# A minibinder against a 2',3'-cyclic-nucleotide 3'-phosphodiesterase

The target is 2',3'-cyclic-nucleotide 3'-phosphodiesterase from Lipomyces.

Target sequence: MPGHSLWLSPPPSSPIYNALESLIAQLSDDLFGGAAPNFAPHITLTSDIPLDADPNAVTEYAASTIEQQLKLDVTHVAYGPAYFKKIFLRIAKTPELVRLAGESRRKYVYLVAEDVRADDAAVTAREWEVNEYDPHISLVYSDEWPIREDKKIDIEARLETLFGEVGKTWLGGRISLVKTVGPADKWPVLAYKDL

Starting binder sequence: MTEEESKAFQAKFLAFKADIDAEMAALRGELSLVARARLRRQRDNEWFQENLPEIRAAYEGQDGDDKELEVEVRSMLNGN

The two are predicted to dock like this:
Amino acid sequence: MPGHSLWLSPPPSSPIYNALESLIAQLSDDLFGGAAPNFAPHITLTSDIPLDADPNAVTEYAASTIEQQLKLDVTHVAYGPAYFKKIFLRIAKTPELVRLAGESRRKYVYLVAEDVRADDAAVTAREWEVNEYDPHISLVYSDEWPIREDKKIDIEARLETLFGEVGKTWLGGRISLVKTVGPADKWPVLAYKDL
Amino acid sequence: MTEEESKAFQAKFLAFKADIDAEMAALRGELSLVARARLRRQRDNEWFQENLPEIRAAYEGQDGDDKELEVEVRSMLNGN
Repeated sequence: MPGHSLWLSPPPSSPIYNALESLIAQLSDDLFGGAAPNFAPHITLTSDIPLDADPNAVTEYAASTIEQQLKLDVTHVAYGPAYFKKIFLRIAKTPELVRLAGESRRKYVYLVAEDVRADDAAVTAREWEVNEYDPHISLVYSDEWPIREDKKIDIEARLETLFGEVGKTWLGGRISLVKTVGPADKWPVLAYKDL
Repeated sequence: MTEEESKAFQAKFLAFKADIDAEMAALRGELSLVARARLRRQRDNEWFQENLPEIRAAYEGQDGDDKELEVEVRSMLNGN
């Protein structure tokens, strides 16, 4: 089903945001011959947001679900076979992050888009949180697989330097509704809310 | 896991994902949201169990036990 993507990013222009943005570009240039796209660093909260949803309402609702200061922690880098989840940083799956993602998915993917009973939307969202949601920040989109060991060593060395300079933890950030159609470097932000 | 084995596993992973995505899309309107979500999860878990040795080999050197690996694989299958 086509839909928009709801993102959480580090605060724009923060040291961690700038470092991740630079790393995404450098990994493409240095390790993928410039063929991997540049894209803004983000955690996907949920996709499948209805195309006709009011973007401001979506981002405002998501922000409204946050009851305590939102703390984000990178745990480690991981690798997988999927194009959009190829080389990525795992994010600690804390209750506050899970509630933000799950309440956004409950309201706008299940309740609004599927037009189902509130109880069914809630049950499905709670099961999705436990069984399917895996918060991460992608660093590279690619069809390359497997990732060569020398690339992994290089990436992990770069990450060690990055985290030594800017840390692995931040507070809050920006919630954005994004139209993920077309080239990843040109995905437009439809609305945002700073936390 | 050899490079050829890794590429074969990726192809199998992508093929299953395409098949299950299409099957779930076709069931919209036939099954309730809750039933479709649970059926998808059941199918994903069956695929995970059928392919567990290859999955372990593909993710060799990654942290986590089989339960964490199951969630990660399911997340990738669902685009989350």

Every structure here, and the effect of every substitution, is a computed prediction rather than a measurement.

## Helix 3 and the binder's tail

Glu72Met likely makes the binder bind far more tightly than the starting design. Glu72, on helix 3, forms a salt bridge with the target's Arg90. Methionine gives up that bridge but still lies against Arg90, and it also reaches the target's Phe88 and Asp134. Elsewhere, binder Phe13, Leu33 and Asp63 gain contacts with target Ala82, Ala113 and His76, respectively. A plausible reading is that a carboxylate is poorly suited to a site bordered by an aromatic ring and an aspartate. Met72 is carried forward.

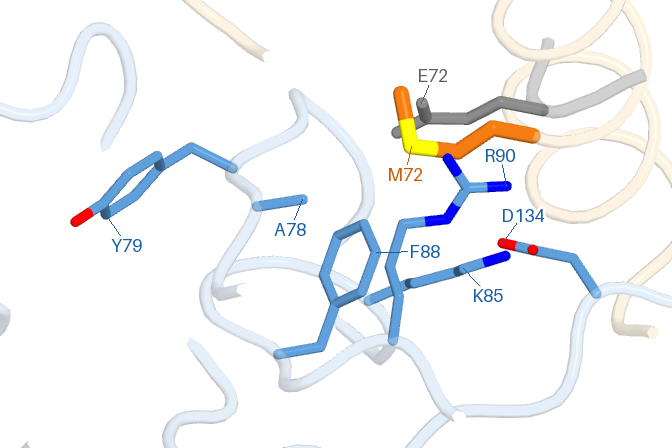
Glu72Met, with the old side chain in gray, the new one in orange, and target residues including Phe88, Arg90 and Asp134 in blue. Only one of the repeated predictions is pictured each time, with dashes for its possible hydrogen bonds; the discussion ignores those that don't recur across predictions.

Introduced into the best design so far, Gly79Thr produces no net change in predicted binding. Gly79, in the binder's tail, only grazes the target's Ser47, whereas threonine rests on the target's Phe84. Meanwhile, a hydrogen bond to the backbone of target Tyr79 passes from binder Gln62 to binder Tyr59, and both lose some packing. Gains and losses may cancel, and glycine stays.

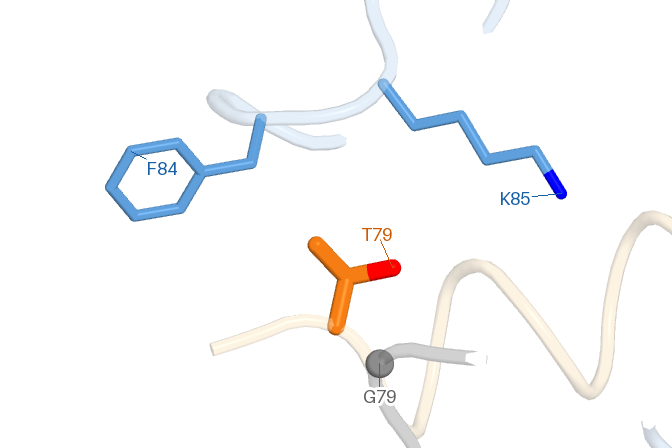
Gly79Thr beside the target's Phe84 and Lys85.

## The start of helix 2

With Val34Arg, predicted binding suffers. Val34 sits against the target's Asp120. Arginine turns that contact into a salt bridge and also touches target Val123, while binder Leu33 loses its contact with target Ala113. The ion pair may not repay the cost of ordering a long, charged chain and disturbing the packing next door. Valine is retained.

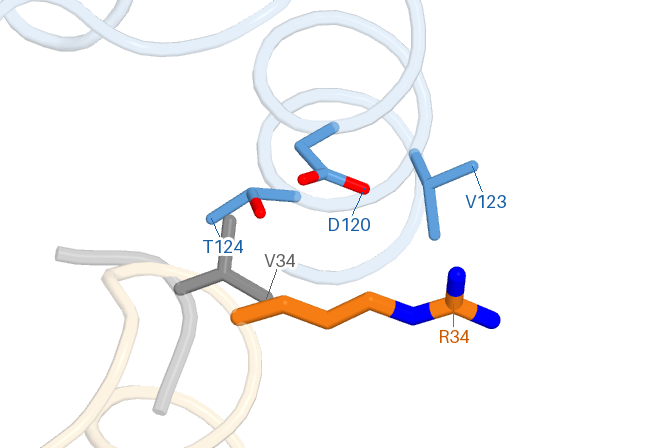
Val34Arg with the target's Asp120, Val123 and Thr124.

Leu33Lys likely leaves binding neither tighter nor looser than in the best design so far. Leucine makes nonpolar contacts with the target's Tyr110 and Ala113. Lysine instead lies along target Val109 and hydrogen-bonds to the backbone of target Asp48. Binder Val34 takes over the Tyr110 contact, binder Arg38 shifts its salt bridge from target Glu127 to Asp120, and binder Arg74 lets go of target Asn131 and Glu132. This looks like an even exchange, and Leu33 stays.

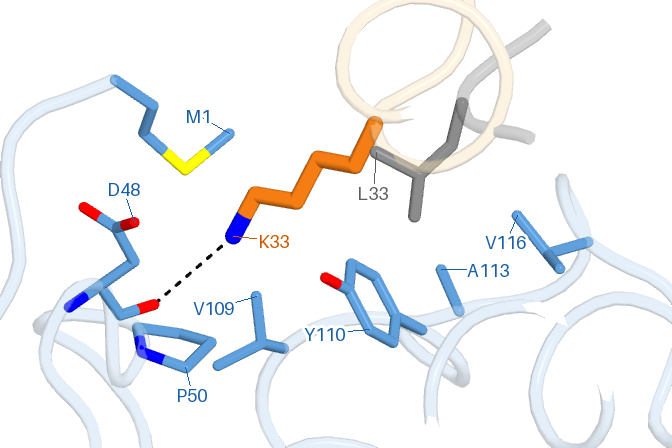
Leu33Lys among target residues including Asp48, Val109, Tyr110 and Ala113.

## The loop before helix 3 and the charged face of helix 2

Introduced into the best design so far, Asp63Ala produces a gain in predicted binding. Asp63, in the loop, leans on the target's His76, while alanine only brushes the target's Arg90. The new interactions form nearby: the backbone of binder Gln62 hydrogen-bonds to both His76 and Arg90, and binder Glu68 settles against Arg90. Binder Met76 loses contact with target Pro81 and Ala82. The smaller, neutral side chain probably lets the loop's backbone seat more favorably. Ala63 is carried forward with Met72.

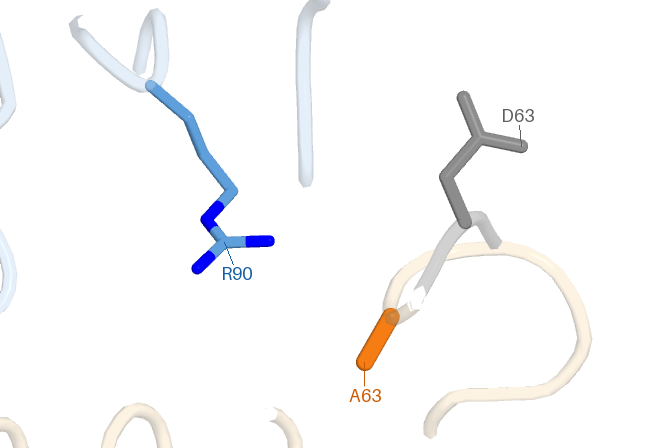
Asp63Ala near the target's Arg90, with the old binder laid onto the new pose.

As for Arg41Asn, modelled binding is essentially unaffected. Arg41, on helix 2, forms salt bridges with the target's Glu127 and Glu132 and lies against its Asn131. The shorter asparagine scarcely reaches Asn131. Binder Arg38, Gln62 and Arg74 also each lose a polar contact, but new hydrogen bonds from binder Lys67 to target Asn131, and from the binder's Met72 backbone to target Lys85, may compensate. Arg41 is kept.

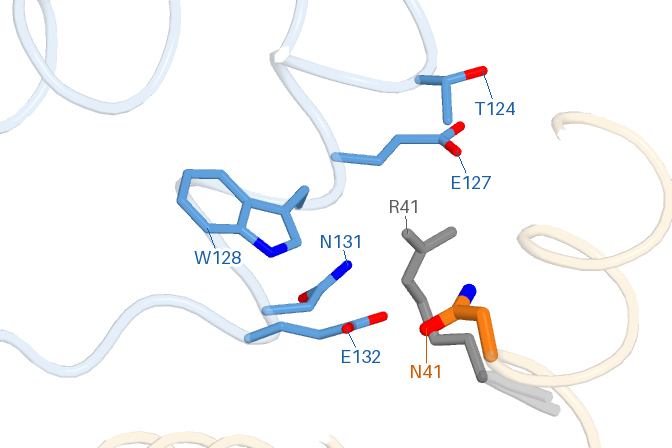
Arg41Asn facing target residues including Glu127, Asn131 and Glu132.

## Where helices 3 and 1 meet the target

Met72Leu likely makes binding neither stronger nor weaker than in the best design so far. Methionine spans the target's Phe88, Arg90 and Asp134, whereas the shorter, branched leucine keeps only Phe88. This suggests that a nonpolar residue here need not reach across the whole site. Methionine remains.

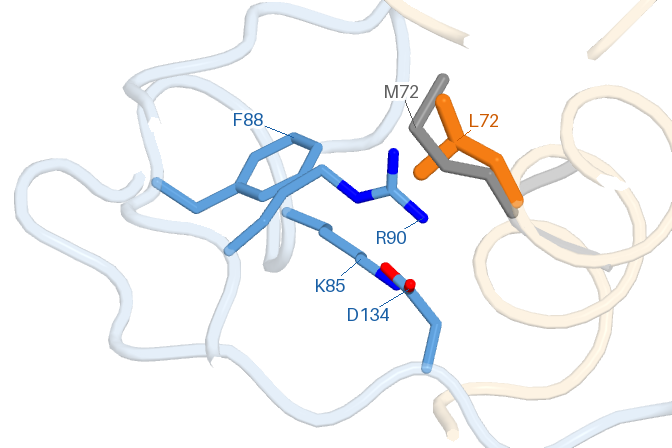
Met72Leu with the target's Lys85, Phe88, Arg90 and Asp134.

Placed in the best design so far, Ser6Ala produces no net change in computed binding. Both side chains, on helix 1, rest on the target's Pro146. A proline ring offers a nonpolar surface, so the serine hydroxyl presumably adds little. The substitution is not adopted.

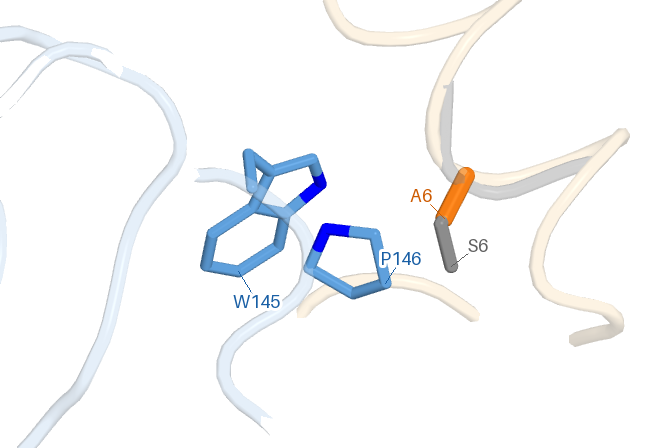
Ser6Ala next to the target's Trp145 and Pro146.

In the case of Lys7Trp, predicted binding weakens. Lys7 lies against the target's Pro146. Tryptophan trades that contact for a hydrogen bond to the backbone of target Trp145, and binder Met76 regains target Ala82. The rigid indole may fit this loop less comfortably than a flexible chain, although the contacts alone do not establish why. Lysine stays.

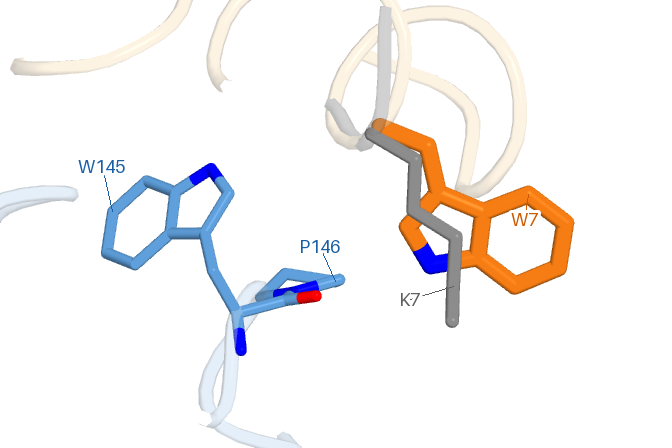
Lys7Trp alongside the target's Trp145 and Pro146.

Met72Lys likely gives a looser binder than the best design so far. Lysine keeps the contact with target Phe88 and loses those with Arg90 and Asp134, just as leucine does, so those losses alone cannot explain the result. The difference is that binder Gln62 now loses its backbone hydrogen bonds to target His76 and Arg90, along with its contact with target Ala78. The cost may therefore arise in the neighboring binder loop. Met72 is retained.

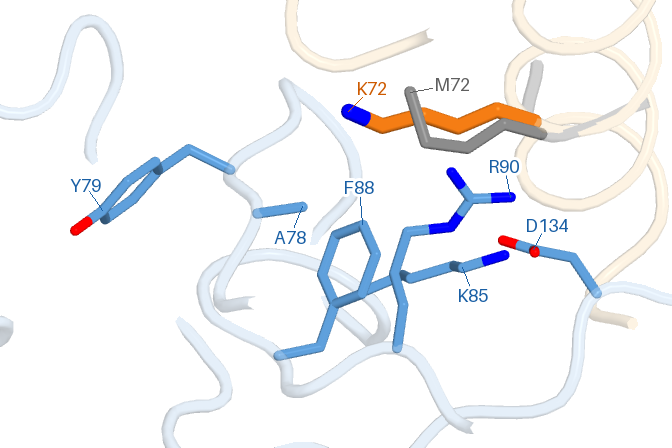
Met72Lys among target residues including Ala78, Phe88, Arg90 and Asp134.

Introduced into the best design so far, Met72Arg is predicted to produce no net change in binding. Arginine leaves the target's Phe88 and Asp134 and lies against its Arg90, despite their like charges. Binder Met76 gains target Pro81 and Ala82, while binder Tyr59 loses Pro81. Binder Gln62 again parts from target His76 and Ala78, but its bond to Arg90 survives, which may help explain the difference from lysine. Positive charge as such does not seem to be excluded here. Methionine stays.

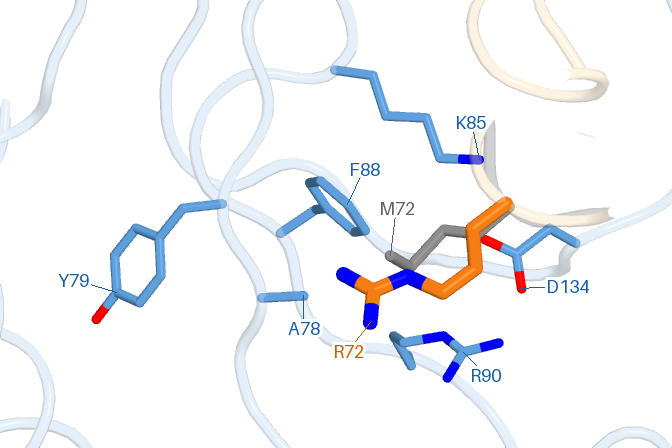
Met72Arg with target residues including Phe88, Arg90 and Asp134.

## Along helix 2

With Tyr59Phe, predicted binding improves. At the end of helix 2, either ring sits against the target's Pro81, a common pairing of aromatic and proline rings. The contacts are unchanged and do not explain the gain. One possibility is that the tyrosine hydroxyl is partly shielded from water without a good partner in return. Phe59 is carried forward with Ala63 and Met72.

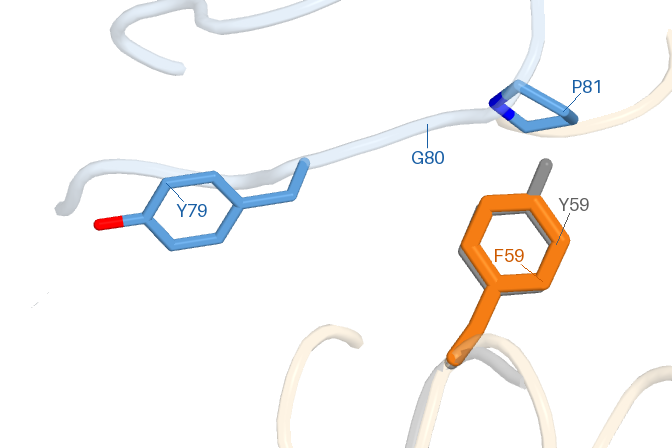
Tyr59Phe beside the target's Tyr79, Gly80 and Pro81.

Arg41Asn, now made alongside Phe59, likely leaves binding neither tighter nor looser than in the best design so far. The salt bridges to target Glu127 and Glu132 disappear, and asparagine only skims Asn131 and Glu132. Binder Asp44 ends up near the like-charged Glu132, and binder Gln62 and Arg74 lose hydrogen bonds. In possible compensation, binder Lys67 bonds to target Asn131 and binder Phe59 reaches target Gly80. Arginine is again kept.

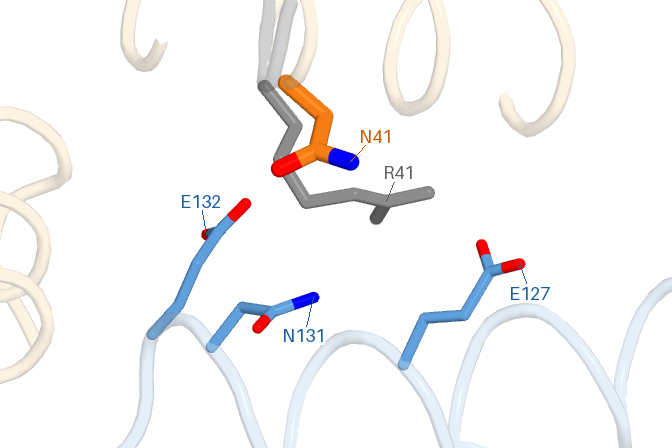
Arg41Asn with the target's Glu127, Asn131 and Glu132.

## The rim of the interface

Made in the best design so far, Arg28Ala produces no net change in expected binding. Arg28, in the loop before helix 2, touches the target's Met1, while alanine has no lasting partner. Binder Met76 gains target Ala82, and binder Arg41 loses its packing against target Glu127. Chain ends are often mobile, so the Met1 contact may be worth little. Arg28 remains.

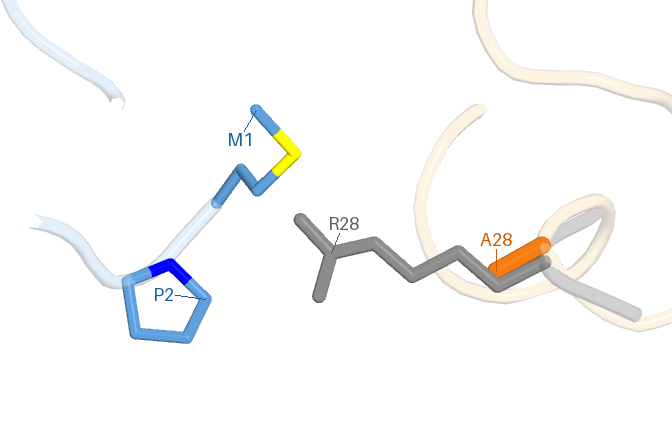
Arg28Ala near the target's Met1 and Pro2.

For Glu3Ile, predicted binding holds about level. Glu3, at the start of helix 1, rests on the target's Pro146, which isoleucine hardly reaches. The added hydrophobic surface thus appears to go unused. Farther off, binder Phe59 gains target Gly80 and binder Arg41 loses its packing against target Glu127. Glutamate stays.

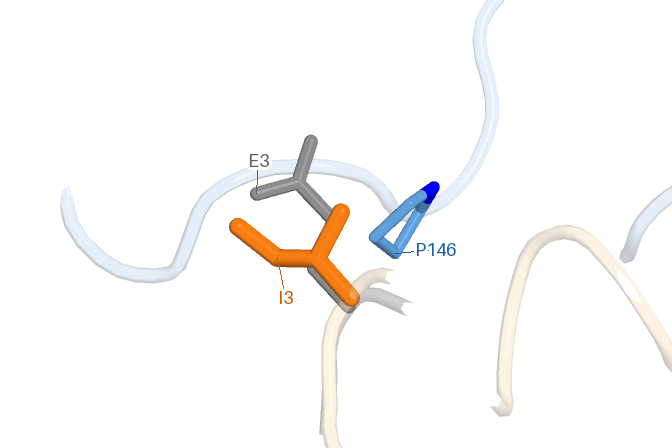
Glu3Ile beside the target's Pro146.

Asn45Lys likely yields a binder about as tight as the best design so far. Neither side chain at this helix 2 position makes a lasting contact with the target, which probably explains why the added charge matters so little. Other contacts reshuffle: binder Arg41, for example, gains a hydrogen bond to the backbone of target Thr124, while binder Arg74 loses its bond to target Asn131. Asn45 is retained.

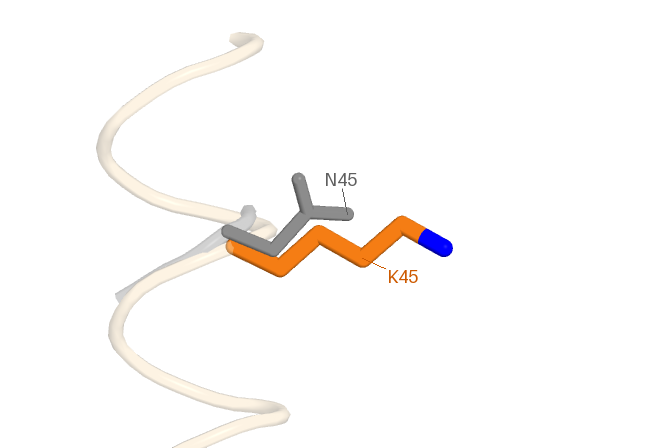
Asn45Lys, with no target residue close enough to be drawn.

Introduced into the best design so far, Asn78Ser produces no net change in modelled binding. Asn78, at the end of helix 3, hydrogen-bonds to the target's Glu132, which the shorter serine only grazes. Binder Phe59 and Met76 gain contacts with target Gly80 and Ala82, respectively. These may offset the loss, or water may readily replace the bond. Asparagine stays.

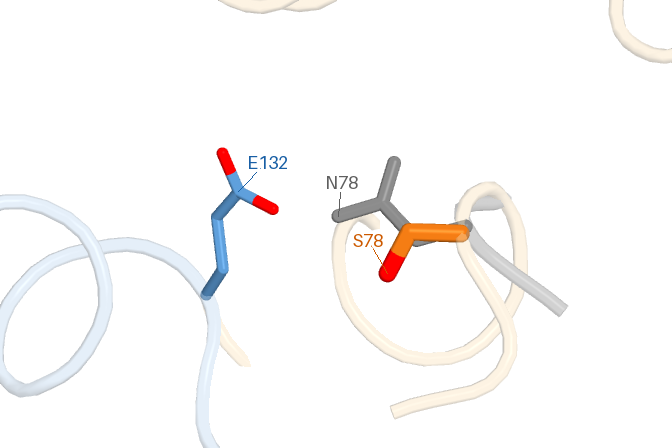
Asn78Ser next to the target's Glu132.

## The interface as a whole

The best design overall is Tyr59Phe/Asp63Ala/Glu72Met. It is predicted to bind far better than the starting design, and its interface is modelled with confidence.

Final binder sequence: MTEEESKAFQAKFLAFKADIDAEMAALRGELSLVARARLRRQRDNEWFQENLPEIRAAFEGQAGDDKELEVMVRSMLNGN

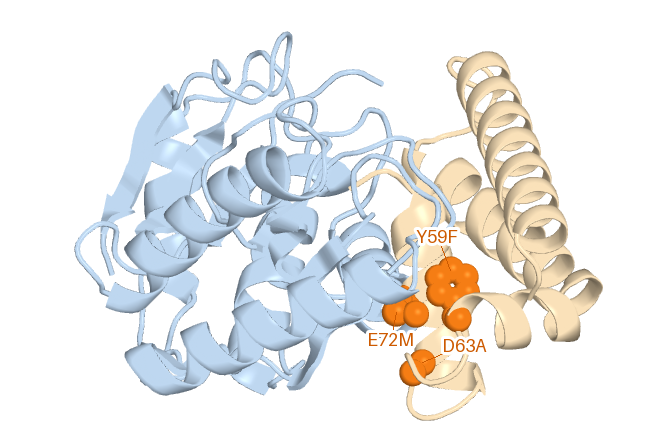
The whole final complex, with the target in pale blue, the binder in pale orange, and the side chains of Tyr59Phe/Asp63Ala/Glu72Met as orange spheres.

The predictions favor a binder that covers the target's Pro81 loop and nearby Phe88 with largely nonpolar side chains, supplied here by Phe13, Phe59, Met72 and Met76. Binder position 72 shows the largest effect: methionine is much preferred to glutamate, leucine and arginine do about as well as methionine, and lysine does worse. Position 59 prefers phenylalanine to tyrosine. Position 63 prefers small, neutral alanine to aspartate, apparently so that the binder's Gln62 backbone can bond to target His76 and Arg90.

Around this center, binder Gln10 and Ser75 provide hydrogen bonds, though neither is varied, and binder Leu33 and Val34 meet the target's helices around Tyr110 and Thr124. The salt bridges of binder Arg41 appear replaceable, and the substitutions tried at binder positions 3, 6, 28, 33, 45, 78 and 79 leave predicted binding about the same.

On the binder, the predictions argue against acidic residues at 63 and 72, lysine at 72, tryptophan in place of the flexible Lys7, and arginine in place of the compact Val34. At both 34 and 72, they favor a well-fitting nonpolar side chain over one that forms a salt bridge.